# Antibody Fv design review: N-acetylglutamate synthase

The target is bacterial N-acetylglutamate synthase: MEHNLDGLRMNATSTSANGVVNAETVFEFHQEGDAVWASYAGGFIQYGFLVGTIEGNALQFKYCQRQNDGVLDGGSSVGEVQRNDGRTRIIERFDWASREGGGENIFEEIDDT

The starting Fv, with heavy and light chains each numbered sequentially: VH: QVQLVQSGAEVKKPGESVKVSCKASGYTILVYLVHWVRQAPGQGLEWMGWIDFYDDKTQYNEKFKGRVTITADKSTSTAYMELSSLRSEDTAVYYCARFDLEDAYWGQGTTVTVSS VL: DIQMTQSPSSLSASVGDRVTITCKASQNINTYVAWYQQKPGKAPKLLISSASTLSSGVPSRFSGSGSGTDFTLTISSLQPEDFATYFCQQQYDRPPTFGQGTKVEIK

Predicted structure:
Amino acid sequence: MEHNLDGLRMNATSTSANGVVNAETVFEFHQEGDAVWASYAGGFIQYGFLVGTIEGNALQFKYCQRQNDGVLDGGSSVGEVQRNDGRTRIIERFDWASREGGGENIFEEIDDT
Amino acid sequence: QVQLVQSGAEVKKPGESVKVSCKASGYTILVYLVHWVRQAPGQGLEWMGWIDFYDDKTQYNEKFKGRVTITADKSTSTAYMELSSLRSEDTAVYYCARFDLEDAYWGQGTTVTVSS
Amino acid sequence: DIQMTQSPSSLSASVGDRVTITCKASQNINTYVAWYQQKPGKAPKLLISSASTLSSGVPSRFSGSGSGTDFTLTISSLQPEDFATYFCQQQYDRPPTFGQGTKVEIK
Repeated sequence: MEHNLDGLRMNATSTSANGVVNAETVFEFHQEGDAVWASYAGGFIQYGFLVGTIEGNALQFKYCQRQNDGVLDGGSSVGEVQRNDGRTRIIERFDWASREGGGENIFEEIDDT
Repeated sequence: QVQLVQSGAEVKKPGESVKVSCKASGYTILVYLVHWVRQAPGQGLEWMGWIDFYDDKTQYNEKFKGRVTITADKSTSTAYMELSSLRSEDTAVYYCARFDLEDAYWGQGTTVTVSS
Repeated sequence: DIQMTQSPSSLSASVGDRVTITCKASQNINTYVAWYQQKPGKAPKLLISSASTLSSGVPSRFSGSGSGTDFTLTISSLQPEDFATYFCQQQYDRPPTFGQGTKVEIK
């Protein structure tokens, strides 16, 4: 199954322990071929960026971010891209590199209005 | 459909080792951890450890440190749990499982009986 | 590790009874609690995720509630197929941890 994330705006609607993104954090995705990247901001995130690769339903990426309190964080993630009723969801599992721990996020597509 | 299919029942003597397999299918295996959980007869669920198919990282319950080894083979989508130096109190059903924030999937269980 | 304390450890009830089972977490875990049903010789079956979301195919007589540290599973009208053992599990932080279980028996 081929996915195209280009131009999608998504937010984190569910976040387990150790995650700092939330529903106010907006991800703006881009894709060219199997290359994926995004910028994100909102909630506790001042500047965030990710780069990665998509193959089938599997997305893997590295991320880095500056938080509103000035903390610099980064890590890696793997995600499963899903289509539900014509809308894209991403089930993401992340692992920090800048600190210990990891967690899970669910990203949902934001309506264009 | 998500499936976790485990190897068959084992009968072992104290001091031996057992290796249980768990073949995963129907989902993107690199995204989700595979957990191992056991249940002794009439007892609750006891978490043993997890493995990450993506990088083979593991975490083990300290209770089993030194006796449990969890491995994965990406090419066959199969996780393995090996428990060494078996004792009678290791008699249990051993499950592999996938947990996430919305769903949970369990293998059918593998009964391991340790008897002298 | 986050500890889950489940009560009662067992109860006896009749068909048609309202049954309530509780779990308490050792710290705030938001709503990240799952509830499972387990029948003898079978793997646990997911009933409720995220404290209150009914899993697909689970009858509406099952419901979950709570947030923070205190969580409840309710069976509004117990049916013969509901005699089983029930477990809570936190999914907030690794490692996942389980309550000790509640055995629901026929009276």

All structures and binding changes described here are computational predictions, not experimental observations.

## Heavy CDR-H1 and CDR-H3, with light CDR-L3

Step 1 combines heavy Y32G, heavy L101N and light D93M. Heavy Y32 hydrogen-bonds to target E80 and rests against I91, heavy L101 covers target S16, E104 and I106, and light D93 touches target A17 and N18. The model predicts a much weaker interface than in the starting design, and finds no reliable bound arrangement. Losing two large packing side chains is a plausible cause, though the effects cannot be separated.

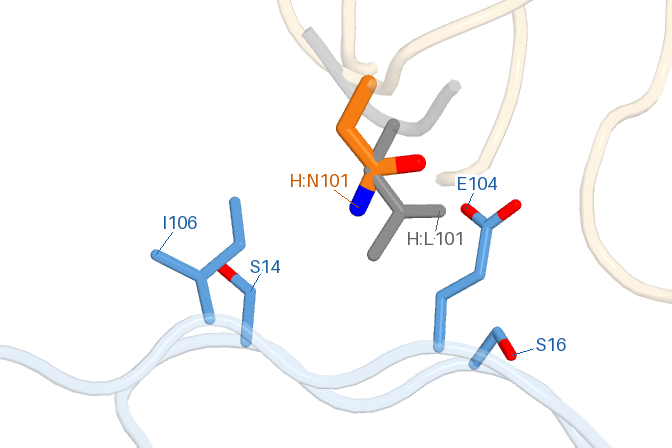
Heavy L101N overlaid on the earlier pose, with the old side chain gray, the new one orange, and target S14, S16, E104 and I106 blue. Only one of the repeated predictions is pictured each time, with dashes for its possible hydrogen bonds; the discussion ignores those that don't recur across predictions.

Step 2 makes heavy F99Y, at a residue that only grazes target E104. Carrying it, the binder is predicted to interact far more weakly than the starting design, and its placement becomes uncertain. The marginal contact does not explain why one added hydroxyl costs so much.

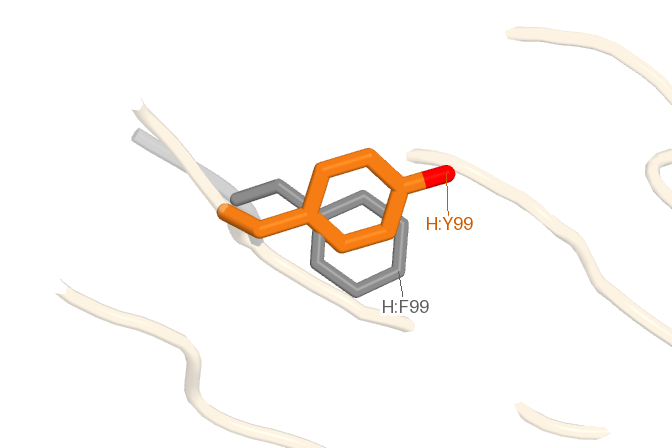
Heavy F99Y, with no target residue near enough to draw.

Step 3 tries heavy Y32K, replacing the ring that lies against target E80 and I91. Predicted recognition of the target is much poorer, with no dependable pose. Lysine could in principle pair with target E80, but its flexible chain apparently cannot replace a flat ring and its hydroxyl.

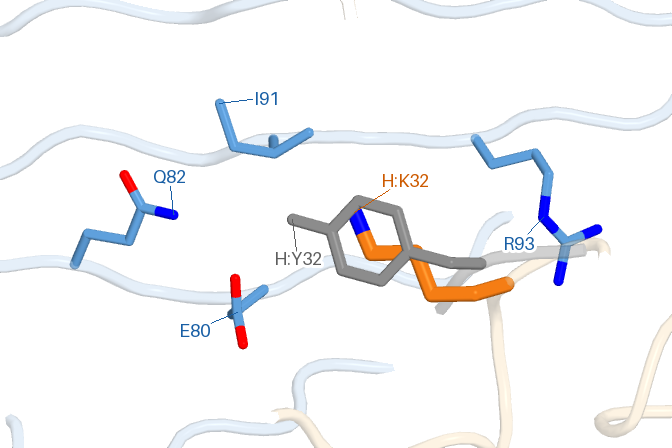
Heavy Y32K overlaid on the earlier pose, beside target E80, Q82, I91 and R93.

Step 4 makes heavy T28V. The threonine sits against target A58 and E80, hydrogen-bonding to E80 through both side chain and backbone. Predicted binding is improved. Valine keeps the backbone bond and the packing and also reaches target N57, suggesting that nonpolar coverage matters more here than the hydroxyl. Elsewhere, heavy L101 gains target S14 and T15, while heavy Y54 stops packing against target Q60 and light D93 and R94 lose their bonds to target N18 and D95, respectively. T28V is carried forward.

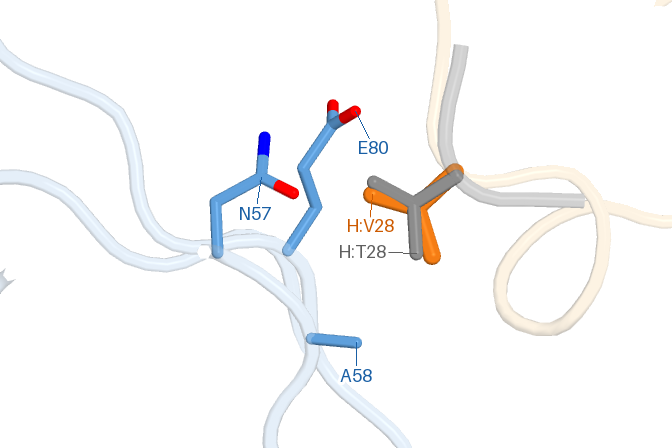
Heavy T28V beside target N57, A58 and E80.

Step 5 tries heavy Y32R, again replacing the tyrosine that meets target E80 and I91. The model predicts an interface far weaker than that of the best design so far, and cannot settle on a complex. Together with the lysine result, this suggests that a charge complementary to target E80 is not enough.

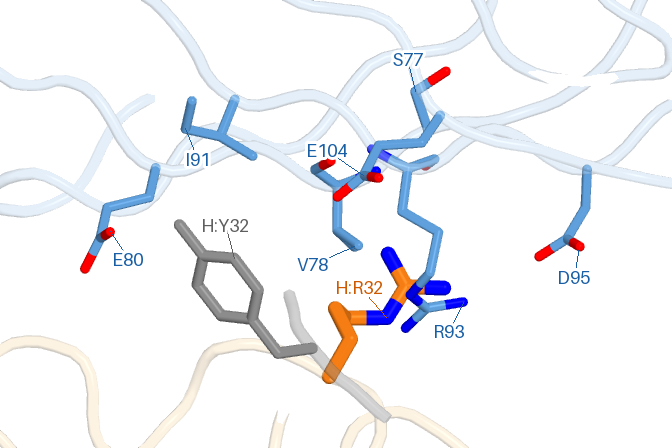
Heavy Y32R overlaid on the earlier pose, among target residues including E80, I91, R93 and E104.

Step 6 combines heavy Y27F, heavy V31I and light Y92N. Heavy Y27 brushes target E80, heavy V31 fits against target V78, G79 and E80, and light Y92 rests on target A17. With these substitutions, the computed interaction is much weaker and no clear pose emerges. Isoleucine may crowd the target strand, or the lost light-chain ring may matter, but no substitution is isolated.

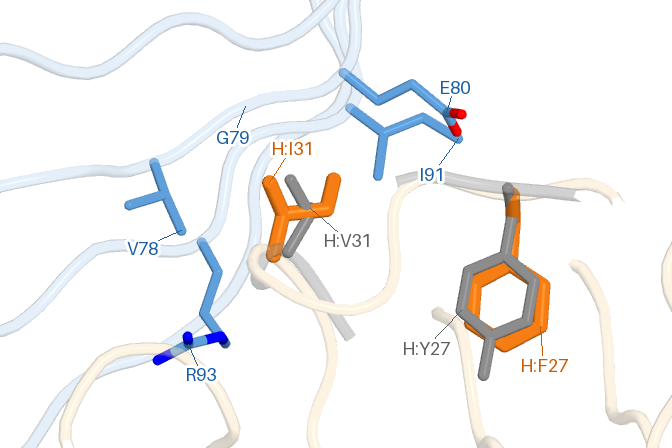
Heavy V31I and Y27F with target V78, G79, E80, I91 and R93.

## Heavy CDR-H2 and the contacts along the target strands

Step 7 makes heavy Y54N, where tyrosine hydrogen-bonds to target Q60 and leans on V78. Predicted recognition is about equal to that of the best design so far. Asparagine only skims target V78 and R93, so the tyrosine's contacts appear dispensable. The substitution is not adopted at this step.

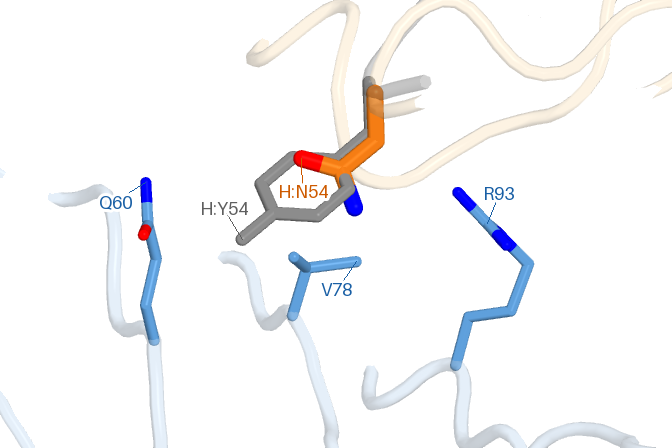
Heavy Y54N near target Q60, V78 and R93.

Step 8 combines heavy D52Y, heavy L101G and light D93E. Heavy D52 forms a salt bridge with target R93, heavy L101 spans target S14, T15, E104 and I106, and light D93 has no consistent partner. Predicted binding is severely impaired, and the binder cannot be placed reliably. Removing the salt bridge, the leucine's packing or both could account for this.

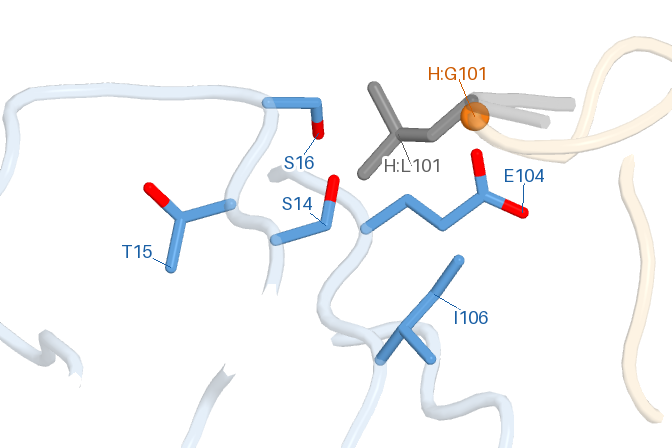
Heavy L101G with target S14, T15, S16, E104 and I106.

Step 9 tries heavy L101E alone, changing the leucine that lies across target S14, T15, E104 and I106. The model predicts a greatly weakened interface with no well-defined pose. Glutamate probably suffers both from lost nonpolar packing and from repulsion by target E104.

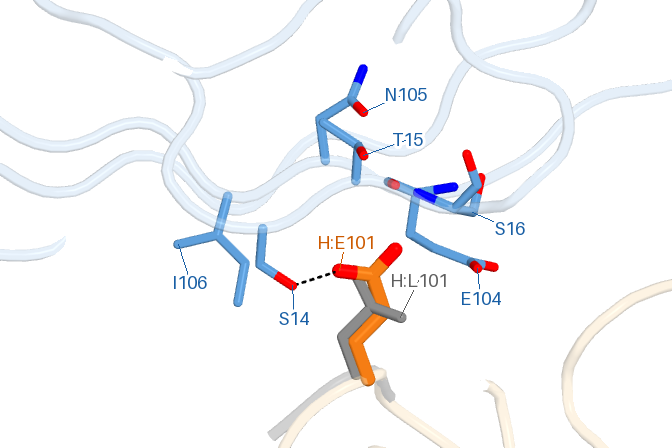
Heavy L101E with target S14 to S16 and E104 to I106.

Step 10 makes heavy V31Q. The valine nestles against target V78, G79 and E80 while its backbone hydrogen-bonds to target R93. Carrying glutamine, the binder is expected to interact far more weakly, and its position is unresolved. A longer, polar side chain probably fits poorly so close to the target strand.

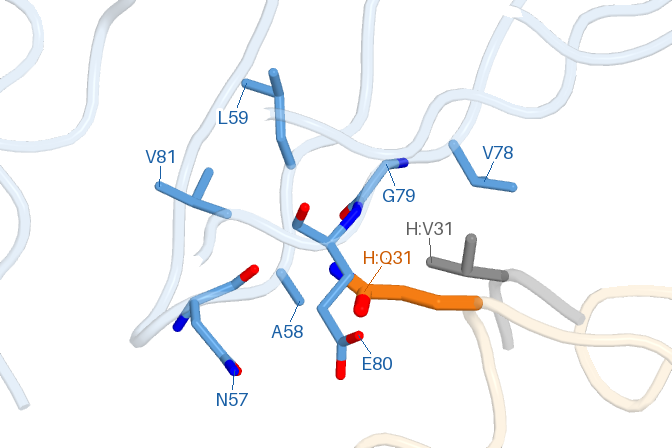
Heavy V31Q overlaid on the earlier pose, near target N57 to L59 and V78 to V81.

## Light CDR-L1 and the heavy-chain loops

Step 11 combines heavy Y27L, heavy Y54S and light Y32N. Heavy Y27 grazes target E80, heavy Y54 meets target Q60 and V78, and light Y32 lies against target T15 and bonds to its backbone. Predicted recognition is much poorer. Light N32 keeps the hydrogen bond but loses the packing, heavy L27 and S54 make only glancing contacts, and heavy V28 loses its backbone bond to target E80. Since heavy position 54 tolerates losing its ring in step 7, the other two substitutions are likelier causes.

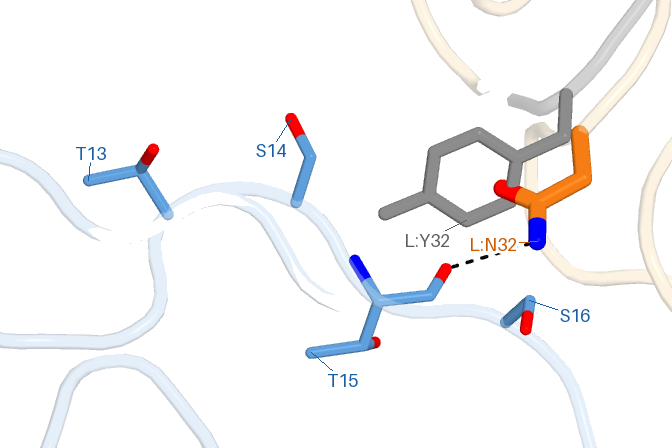
Light Y32N beside target T13, S14, T15 and S16.

Step 12 combines heavy L30I, L33F and Y54N. Heavy L30 bonds through its backbone to target R93, heavy L33 rests against that arginine, and heavy Y54 contacts target Q60 and V78. Predicted binding is improved. Heavy I30 keeps the backbone bond and adds packing on target Q60, which heavy N54 no longer reaches, while heavy F33 lies against target R93, possibly offering a cation–π interaction. Y54N alone is about neutral, so the gain probably involves L30I, L33F or the combination. All three are carried forward.

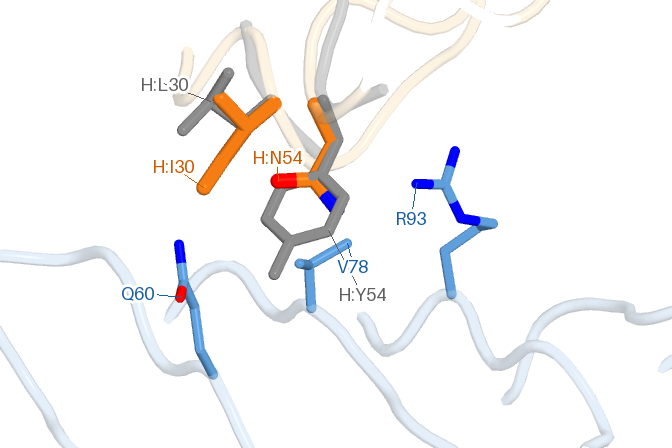
Heavy L30I and Y54N with target Q60, V78 and R93.

Step 13 makes heavy L101Q, at the leucine covering target S14, T15, E104 and I106. The model predicts a weaker interface than in the best design so far. Glutamine hydrogen-bonds to target S14 and the E104 backbone but packs only against E104, and heavy E102 loses its own bond to target S14. The new polar contacts apparently do not repay the lost packing, though the penalty is milder than with charged glutamate.

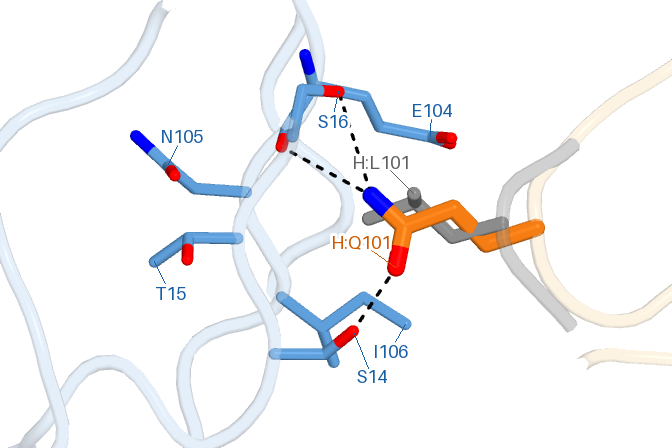
Heavy L101Q with target S14 to S16 and E104 to I106.

## Light CDR-L3 and the surroundings of target R93 and D95

Step 14 makes light P95L, at a proline with no consistent target contact. Carrying it, the binder forms a stronger predicted interaction than the best design so far. Leucine makes no steady contact either, but neighbouring light R94 now forms a salt bridge with target D95 and bonds to the backbone of target F94. Removing proline may let the loop position this arginine better, outweighing its approach to like-charged target R93 and the loss of the heavy I30 backbone bond. P95L is carried forward.

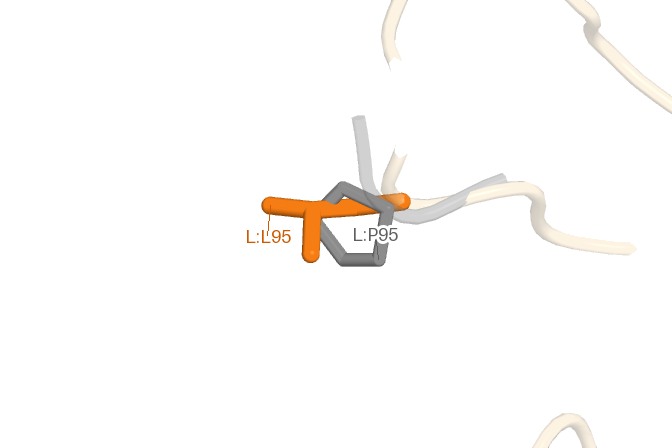
Light P95L, with no target residue within drawing range.

Step 15 combines heavy Y27N, heavy I30E and light R94H. Heavy Y27 skims target E80, heavy I30 touches target Q60, and light R94 engages target F94, D95 and G102. Predicted recognition is far poorer, with no trustworthy bound structure. A shorter, mostly neutral histidine is unlikely to keep the salt bridge, but either heavy-chain substitution may also contribute.

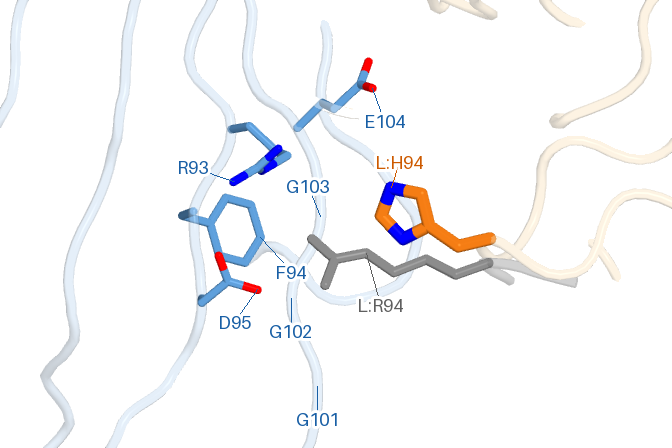
Light R94H overlaid on the earlier pose, near target R93 to D95 and G101 to E104.

Step 16 combines heavy V31T, heavy D52E and light Y32F. Heavy V31 sits on target V78 to E80, heavy D52 pairs with target R93, and light Y32 now packs along target T15 to A17 and bonds to their backbone. Predicted binding is sharply impaired. Heavy T31 keeps its packing and adds a bond to the target G79 backbone. Heavy E52 keeps the salt bridge but nears like-charged target D95, and light F32 loses the hydrogen bonds and its contact with target T15. That repulsion and the missing hydroxyl are plausible causes, neither tested alone.

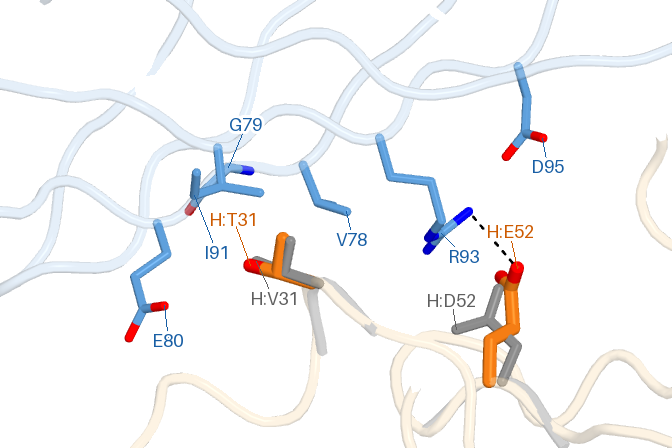
Heavy V31T and D52E with target V78, G79, E80, I91, R93 and D95.

## The whole interface

The best design overall carries heavy T28V, L30I, L33F and Y54N with light P95L, and is predicted to bind far better than the start: VH: QVQLVQSGAEVKKPGESVKVSCKASGYVIIVYFVHWVRQAPGQGLEWMGWIDFNDDKTQYNEKFKGRVTITADKSTSTAYMELSSLRSEDTAVYYCARFDLEDAYWGQGTTVTVSS VL: DIQMTQSPSSLSASVGDRVTITCKASQNINTYVAWYQQKPGKAPKLLISSASTLSSGVPSRFSGSGSGTDFTLTISSLQPEDFATYFCQQQYDRLPTFGQGTKVEIK

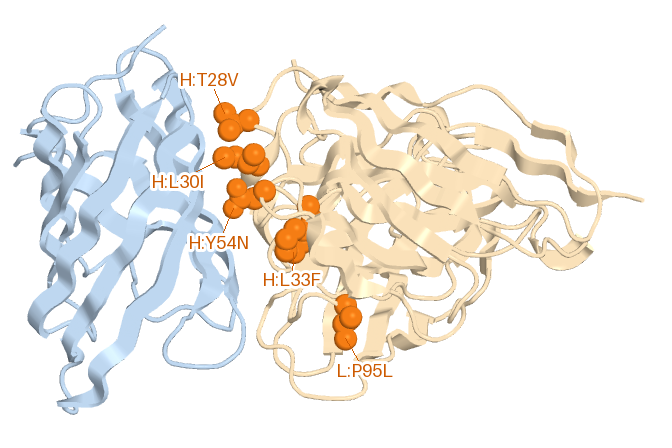
The final complex, with the target pale blue, the binder pale orange and side chains that differ from the start as orange spheres.

The predictions favor close nonpolar packing on the target's strands. On the heavy chain, this means valine at 28 against target N57 and A58, a compact valine at 31 against target V78 to E80, tyrosine at 32 on target E80 and I91, and leucine at 101 over target S14 to S16, E104 and I106. Heavy I30 and F33 are favored as part of a group, while heavy position 54 does not need a ring.

Around this core, the modelled complex pairs heavy D52 with target R93, heavy E102 with target R89 and light R94 with target D95, the last apparently helped by leucine at light 95. Light Y32 supplies a ring and hydroxyl to target T15 to A17. These contacts look worth keeping, although none of those four contacting residues is substituted alone.

The predictions argue against lysine or arginine at heavy 32, polar or acidic side chains at heavy 101, glutamine at heavy 31 and tyrosine at heavy 99. Above all, they disfavor giving up fitted packing for a possible extra hydrogen bond or charge pair.